# Recognition of a Verrucomicrobiota regulator by a nanobody

Target, a putative transcriptional regulator from Verrucomicrobiota (possibly a single domain): MPESPAKSPRPPSNVSGPMIRKLREARDWSQSDLAAKCQLAGWDVGRDIIARIEGKIRLVRDSELITLAEVFGVTPNELLPIKQCHGR

Starting nanobody, numbered sequentially along its chain: QVQLQESGGGLVQAGGSLRLSCAASGTIRGILSAGWYRQAPGKEREFVAAIRLDGRTNYADSVKGRFTISRDNAKNTVYLQMNSLKPEDTAVYYCAVLFYDEEEGYSPLYWGQGTQVTVSS

Predicted starting complex, target first:
């Protein structure tokens, strides 16, 4: 079967999701654990929204990024992939 | 090491009130944030309410206007005043507390063992 001329993947809704997953997994936290820590820090977020953030299909507001940084004990920069791929 | 002891649960008729308490003891540098969760049989644990050190609160939509979270820092105790109780509020209620650690952020997270609330119709 012939392949389509091009693939058009959806653009990601955030750039911090992969690092959020990495940091959560490094601490052996479940997505529910992270959600609980965020909720207690004042951001009412459920496990399902954490999953969407990690999967890059939900926007992350700058205030939400600050809360995540506080929960992980890192700077907001540590949640960002500063050396993003530039064109080709 | 921190221990959490919930109390105040029980059986109450619909429309009634209960006040839950969560007393923290052990090696404590104060409670930065605390909250209540609940779990009904066959359901996932759900957020109910939280209170931060600065006194700001947030509530699940299902309990707004009926439940009030508060804290007594001198006693290291968190309260949940539950008014206008409904049968759907029946669950095991767990308190949770979160401390700030400069190296790990809002960690560690501690959970109580739970207290049963049963609301009969």
């Amino acid at each position: 079967m012939p392949e389509s001329p091009a693939k058009s993947p959806r653009p990601p809704s955030n750039v911090s999701g992969p690092m959020i997953r990495k940091l959560r997994e490094a601490r052996d936290w479940s997505q529910s654990d992270l959600a609980a820590k965020c909720q207690l820090a004042g951001w009412d977020v459920g496990r399902d929204i954490i999953a969407r953030i990690e999967g890059k299909i939900r926007l992350v507001r700058d205030s939400e990024l600050i809360t995540l940084a506080e929960v992980f004990g890192v700077t907001p920069n540590e949640l960002l992939p500063i050396k993003q791929c530039h064109g080709r | 090491q921190v221990q959490l002891q919930e109390s105040g649960g029980g059986l109450v008729q619909a429309g009634g009130s209960l006040r839950l308490s969560c007393a923290a003891s052990g090696t404590i540098r104060g409670i930065l944030s605390a909250g209540w969760y609940r779990q009904a049989p066959g359901k996932e644990r759900e957020f109910v309410a939280a209170i931060r050190l600065d006194g700001r609160t947030n509530y699940a939509d299902s309990v707004k206007g009926r439940f009030t979270i508060s804290r007594d820092n001198a006693k290291n105790t968190v309260y949940l005043q539950m008014n206008s109780l409904k049968p759907e509020d029946t669950a095991v209620y767990y308190c949770a507390v979160l401390f700030y650690d400069e190296e790990e952020g809002y960690s560690p997270l501690y959970w109580g063992q739970g207290t049963q609330v049963t609301v009969s119709s």

The target site comprised helical residues A36, K37 and Q39–A41, loop residues G42–D44, and a second stretch from E70 to G73, with R27 and W29 nearby. The starting binder, the initial lead, engaged it through all three CDR loops and framework residues Y37, F47 and W111. All structures and changes in binding were computed, not measured.

## 1. S107A

Following S107A, the binder was predicted to bind far more weakly. This CDR3 serine had only grazed target W29 and K37, and the alanine candidate could not be placed reliably. The hydroxyl may have supported the loop's shape or an interaction not evident in the starting model.

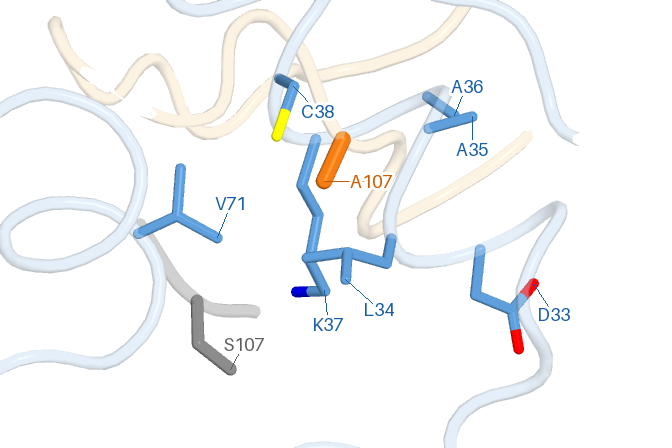
S107A overlaid on the earlier pose near target K37 and V71, with the old side chain gray, the new one orange and target residues blue. In every panel, a dashed line is a polar contact in that particular model; some don't hold up in repeat predictions, and the text doesn't count them.

## 2. R52L

The computed verdict on R52L was strongly detrimental. The CDR2 arginine had rested against target G42, whereas leucine yielded no dependable model of the complex. Arginine's reach, charge or hydrogen bonding presumably mattered here.

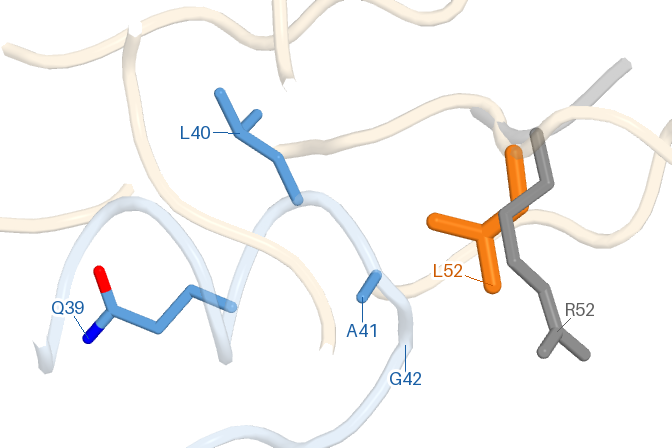
R52L overlaid on the earlier pose beside target Q39–G42.

## 3. L109Q

L109Q severely compromised predicted affinity. The CDR3 leucine had lain against target K37, and with glutamine the binding mode became uncertain. Lysine has a long hydrocarbon stem, which probably suited a nonpolar neighbor better than an amide.

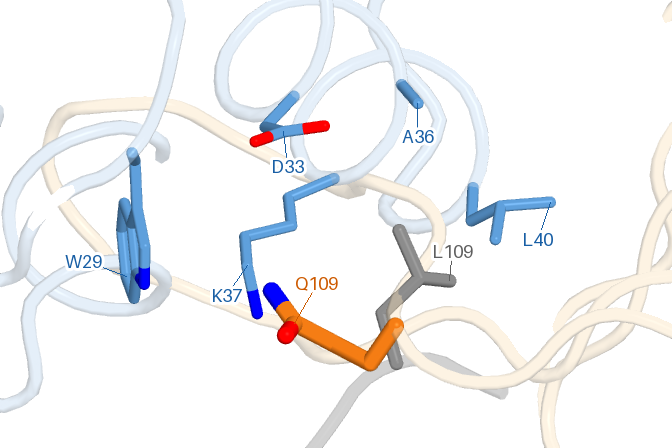
L109Q overlaid on the earlier pose near target A36, K37 and L40.

## 4. G105D

The G105D candidate was expected to associate less readily than the current lead. The CDR3 glycine had skimmed target E70–G73, and the candidate lacked a trustworthy pose. Aspartate may have restricted the loop or brought unwelcome charge toward that stretch.

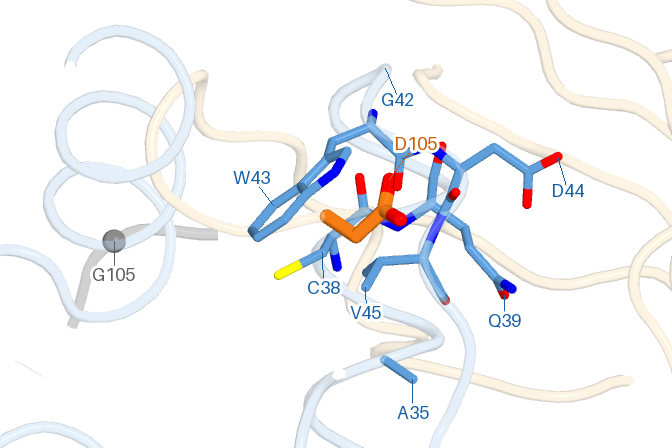
G105D overlaid on the earlier pose, with target Q39, W43 and D44 among the residues drawn.

## 5. A50N

With A50N, modelled binding was much less tight. The small CDR2 alanine had sat against target L40, but asparagine gave no convincing arrangement of the two proteins. A larger, polar group was probably hard to accommodate beside that leucine.

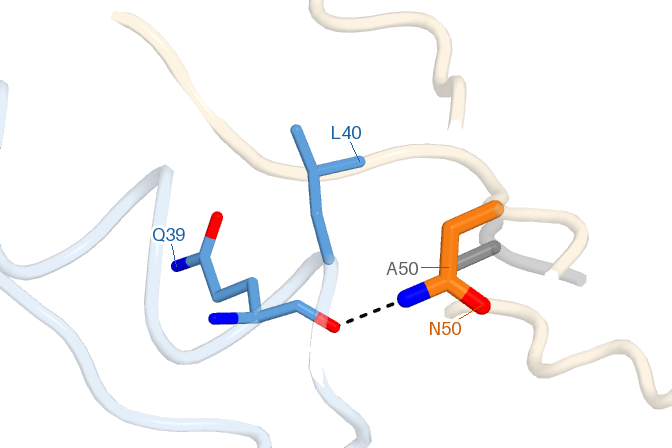
A50N beside target Q39 and L40.

## 6. N58D

N58D looked like a far poorer binder in the prediction. The CDR2 asparagine had lightly touched target Q39, G42 and D44, and the candidate's placement was unresolved. Aspartate has nearly the same shape, so repulsion from target D44 was a plausible cause.

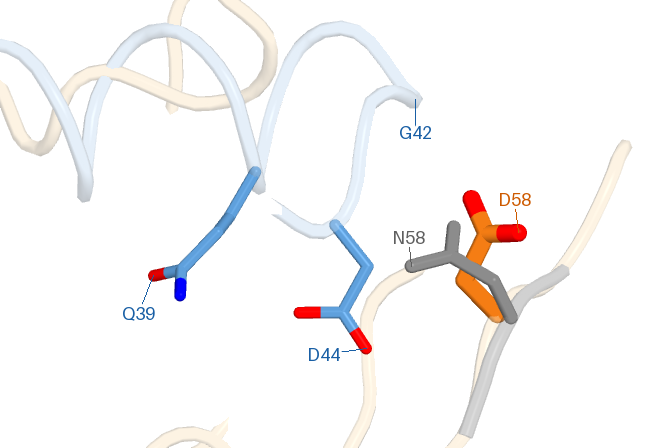
N58D overlaid on the earlier pose near target Q39, G42 and D44.

## 7. A50V

Following A50V, predicted binding fell sharply, and no reliable pose emerged. Valine preserved the nonpolar character of the alanine facing target L40 but added branches. Taken with A50N, this suggested a shortage of room regardless of polarity.

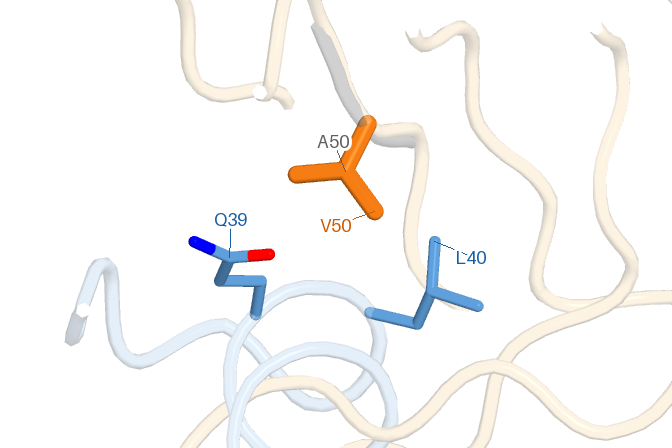
A50V overlaid on the earlier pose beside target Q39 and L40.

## 8. S33A

S33A was judged highly detrimental to predicted binding. The CDR1 serine had both touched target L40 and hydrogen-bonded to its backbone. Alanine lacks the hydroxyl for that bond, which may explain why the complex could no longer be modelled with confidence.

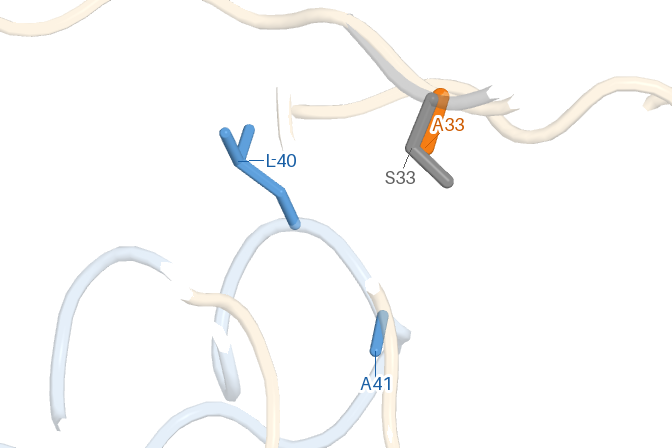
S33A overlaid on the earlier pose beside target L40 and A41.

## 9. P108V

P108V greatly boosted predicted affinity, and the candidate became the current lead. The CDR3 proline had made no consistent target contact, and valine merely brushed target K37.

The larger differences lay elsewhere. Binder Y37 gained packing against target L40, and binder N58 a hydrogen bond to the backbone of target Q39. Binder Y106 left target A41 and E70 and met R27. Removing proline's backbone constraint may have let CDR3 settle differently.

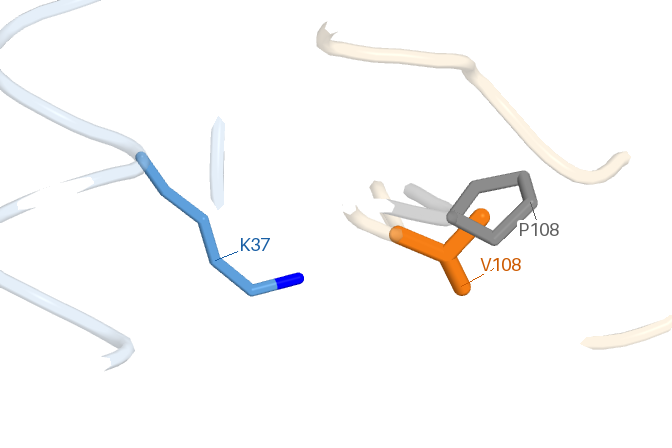
P108V beside target K37.

## 10. G105D

On the P108V background, G105D was predicted to associate less readily than the current lead. Glycine and aspartate both made only glancing contact with target F72 and G73, so the contacts did not explain the loss. A loop that needed glycine's flexibility would fit both tests of this change.

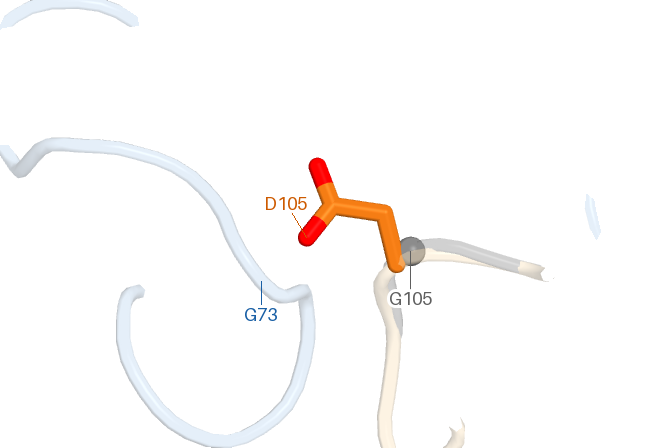
G105D beside target G73.

## 11. L32I

The L32I candidate bound more tightly in the model and replaced the current lead. Either side chain at this CDR1 position barely reached target E70, but binder A96 now packed against target L40. Moving the branch closer to the backbone may have subtly adjusted the surrounding fit.

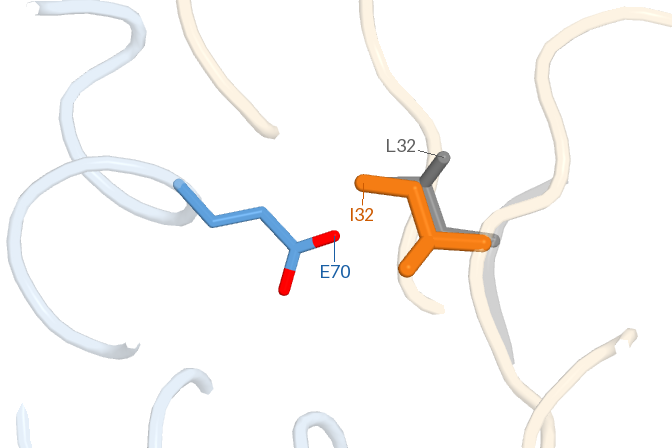
L32I beside target E70.

## 12. S33G

S33G looked, by computation, much worse than the current lead. The serine's hydrogen bond to the target L40 backbone disappeared, and glycine made no lasting contact. Binder N58 also lost its bond to target Q39, and binder A96 its packing on L40. As with S33A, the missing hydroxyl was the likely cause.

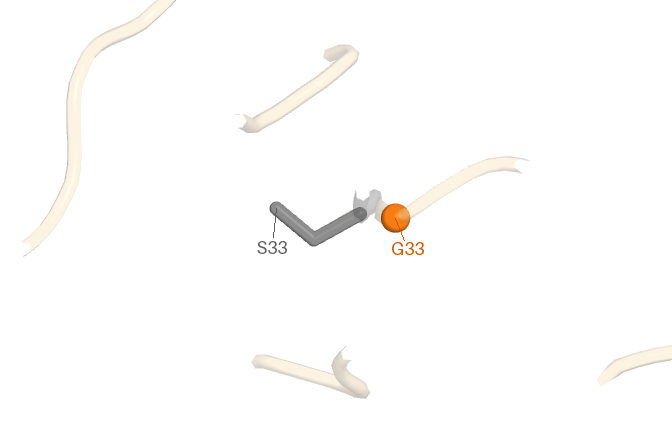
S33G with the previous binder overlaid on the new pose, and no target residue close enough to draw.

## 13. N58S

Following N58S, predicted binding was about as strong as before, and the current lead was retained. Asparagine had hydrogen-bonded to the backbone of target Q39 and packed against G42; serine only grazed both. The bond therefore seemed dispensable, supporting charge as the difficulty with N58D, although that change was tested on an earlier background.

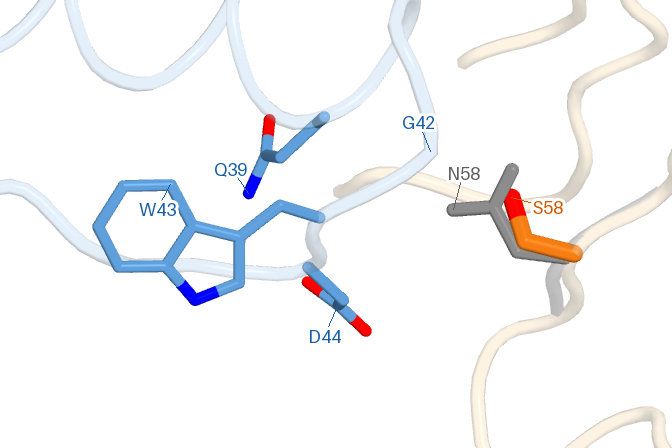
N58S near target Q39, G42, W43 and D44.

## 14. L98R

The modelled effect of L98R was heavily unfavorable. Like the CDR3 leucine, arginine packed against target K37, L40 and A41, and it added a salt bridge to target E70. Binder S33 also gained packing on L40.

However, binder R52 lost the salt bridge to E70 and the hydrogen bond to the target A41 backbone that it made in the current lead, and binder A96 lost contact with L40. The new arginine apparently competed with an existing one while placing charge in a largely nonpolar contact.

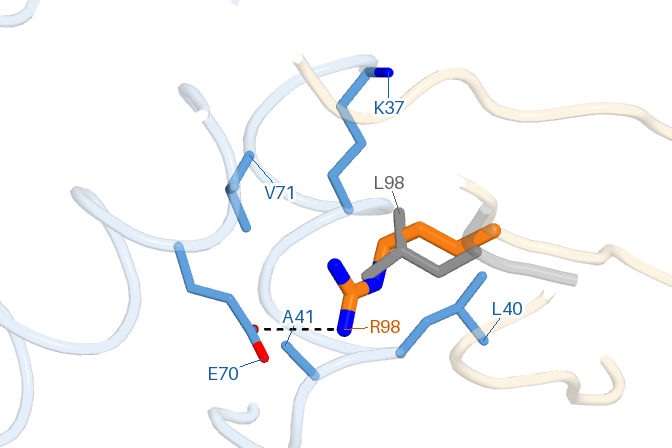
L98R among target K37, L40, A41, E70 and V71.

## 15. G35N

G35N drastically reduced expected affinity. This CDR1 glycine had just touched target L40, and the asparagine candidate had no well-defined pose. The absence of a side chain had probably left room for the target's leucine.

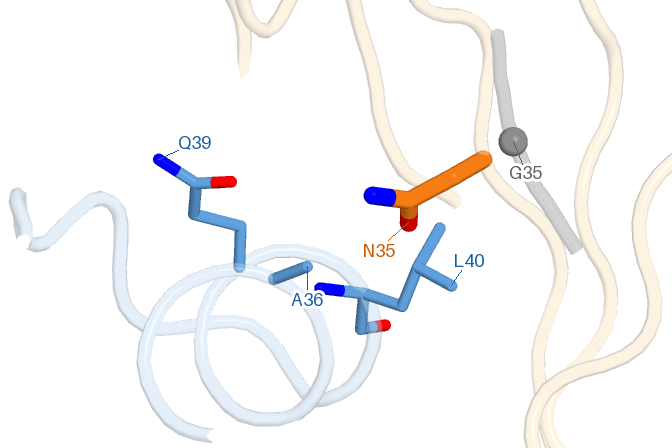
G35N overlaid on the earlier pose near target A36, Q39 and L40.

## 16. I32S

The I32S candidate was computed to associate far less readily than the current lead. Isoleucine's light contact with target E70 vanished. So did the bridge from binder R52 to E70, the packing of binder A96 on target L40, and a hydrogen bond from binder S107 to the target V71 backbone. Nonpolar bulk at position 32 appeared to support contacts well beyond its own.

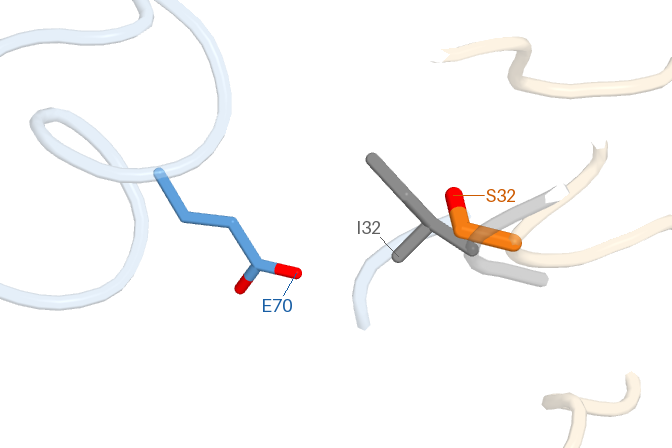
I32S beside target E70.

## 17. L109I

L109I was predicted to bind more tightly than the current lead and was carried forward. Leucine had packed against target K37 and L40; isoleucine kept both and added A36, while binder I32 settled against target E70. Together with L109Q, this suggested a preference for a nonpolar side chain, with isoleucine's shape covering the helix better.

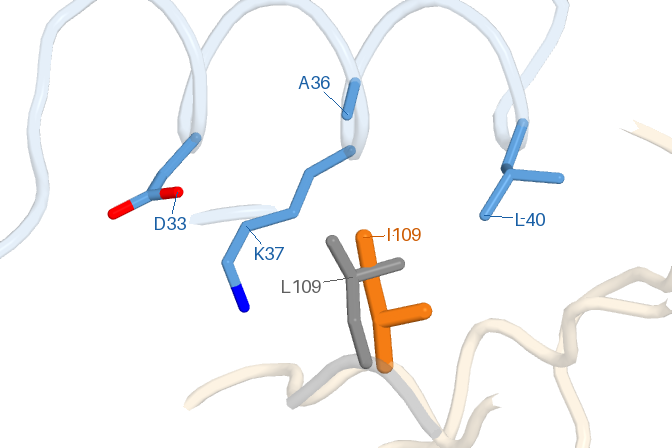
L109I near target D33, A36, K37 and L40.

## The resulting design

The best design combined P108V, L32I and L109I. It had a confidently modelled interface and was predicted to bind far better than the starting nanobody.

Its sequence: QVQLQESGGGLVQAGGSLRLSCAASGTIRGIISAGWYRQAPGKEREFVAAIRLDGRTNYADSVKGRFTISRDNAKNTVYLQMNSLKPEDTAVYYCAVLFYDEEEGYSVIYWGQGTQVTVSS

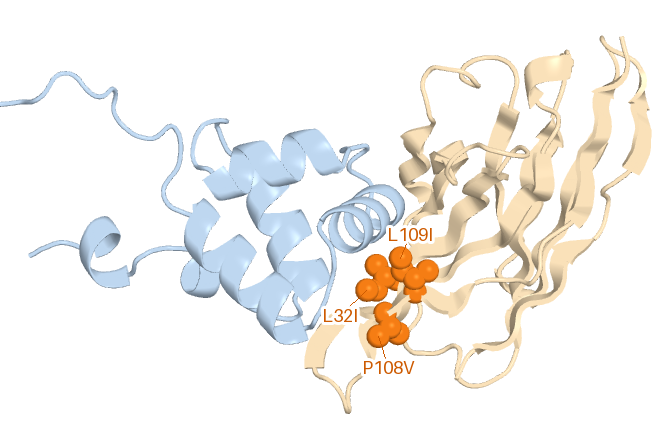
The final complex, with the target pale blue, the binder pale orange and side chains that differ from the start as orange spheres.

## What the target wants from a binder

The predictions favored a close, mostly nonpolar enclosure of target L40, formed by binder Y37, A50, A96, L98 and I109. Small residues were preferred at binder positions 35 and 50, and hydrocarbon side chains at 98 and 109, which also covered target K37.

Polar contacts, many of them to the target backbone, surrounded this center. The favored binder residues were serine at 33, bonding to target L40; arginine at 52, bonding to A41 and pairing with E70; and serine at 107, bonding to V71. Binder Y37 hydrogen-bonded to target A36 and Q39, binder F47 lay against Q39 and D44, and binder Y106 against R27, W29 and F72, although these aromatic residues were never varied.

Residues with little direct contact also counted. The models preferred isoleucine at binder position 32, glycine at 105 and valine over proline at 108, while 58 accepted asparagine or serine. They disfavored added bulk at 35 or 50, aspartate at 58 or 105, loss of either serine hydroxyl at 33 or 107, polar replacements at 32 or 109, and an arginine at 98 that could rival binder R52 for target E70.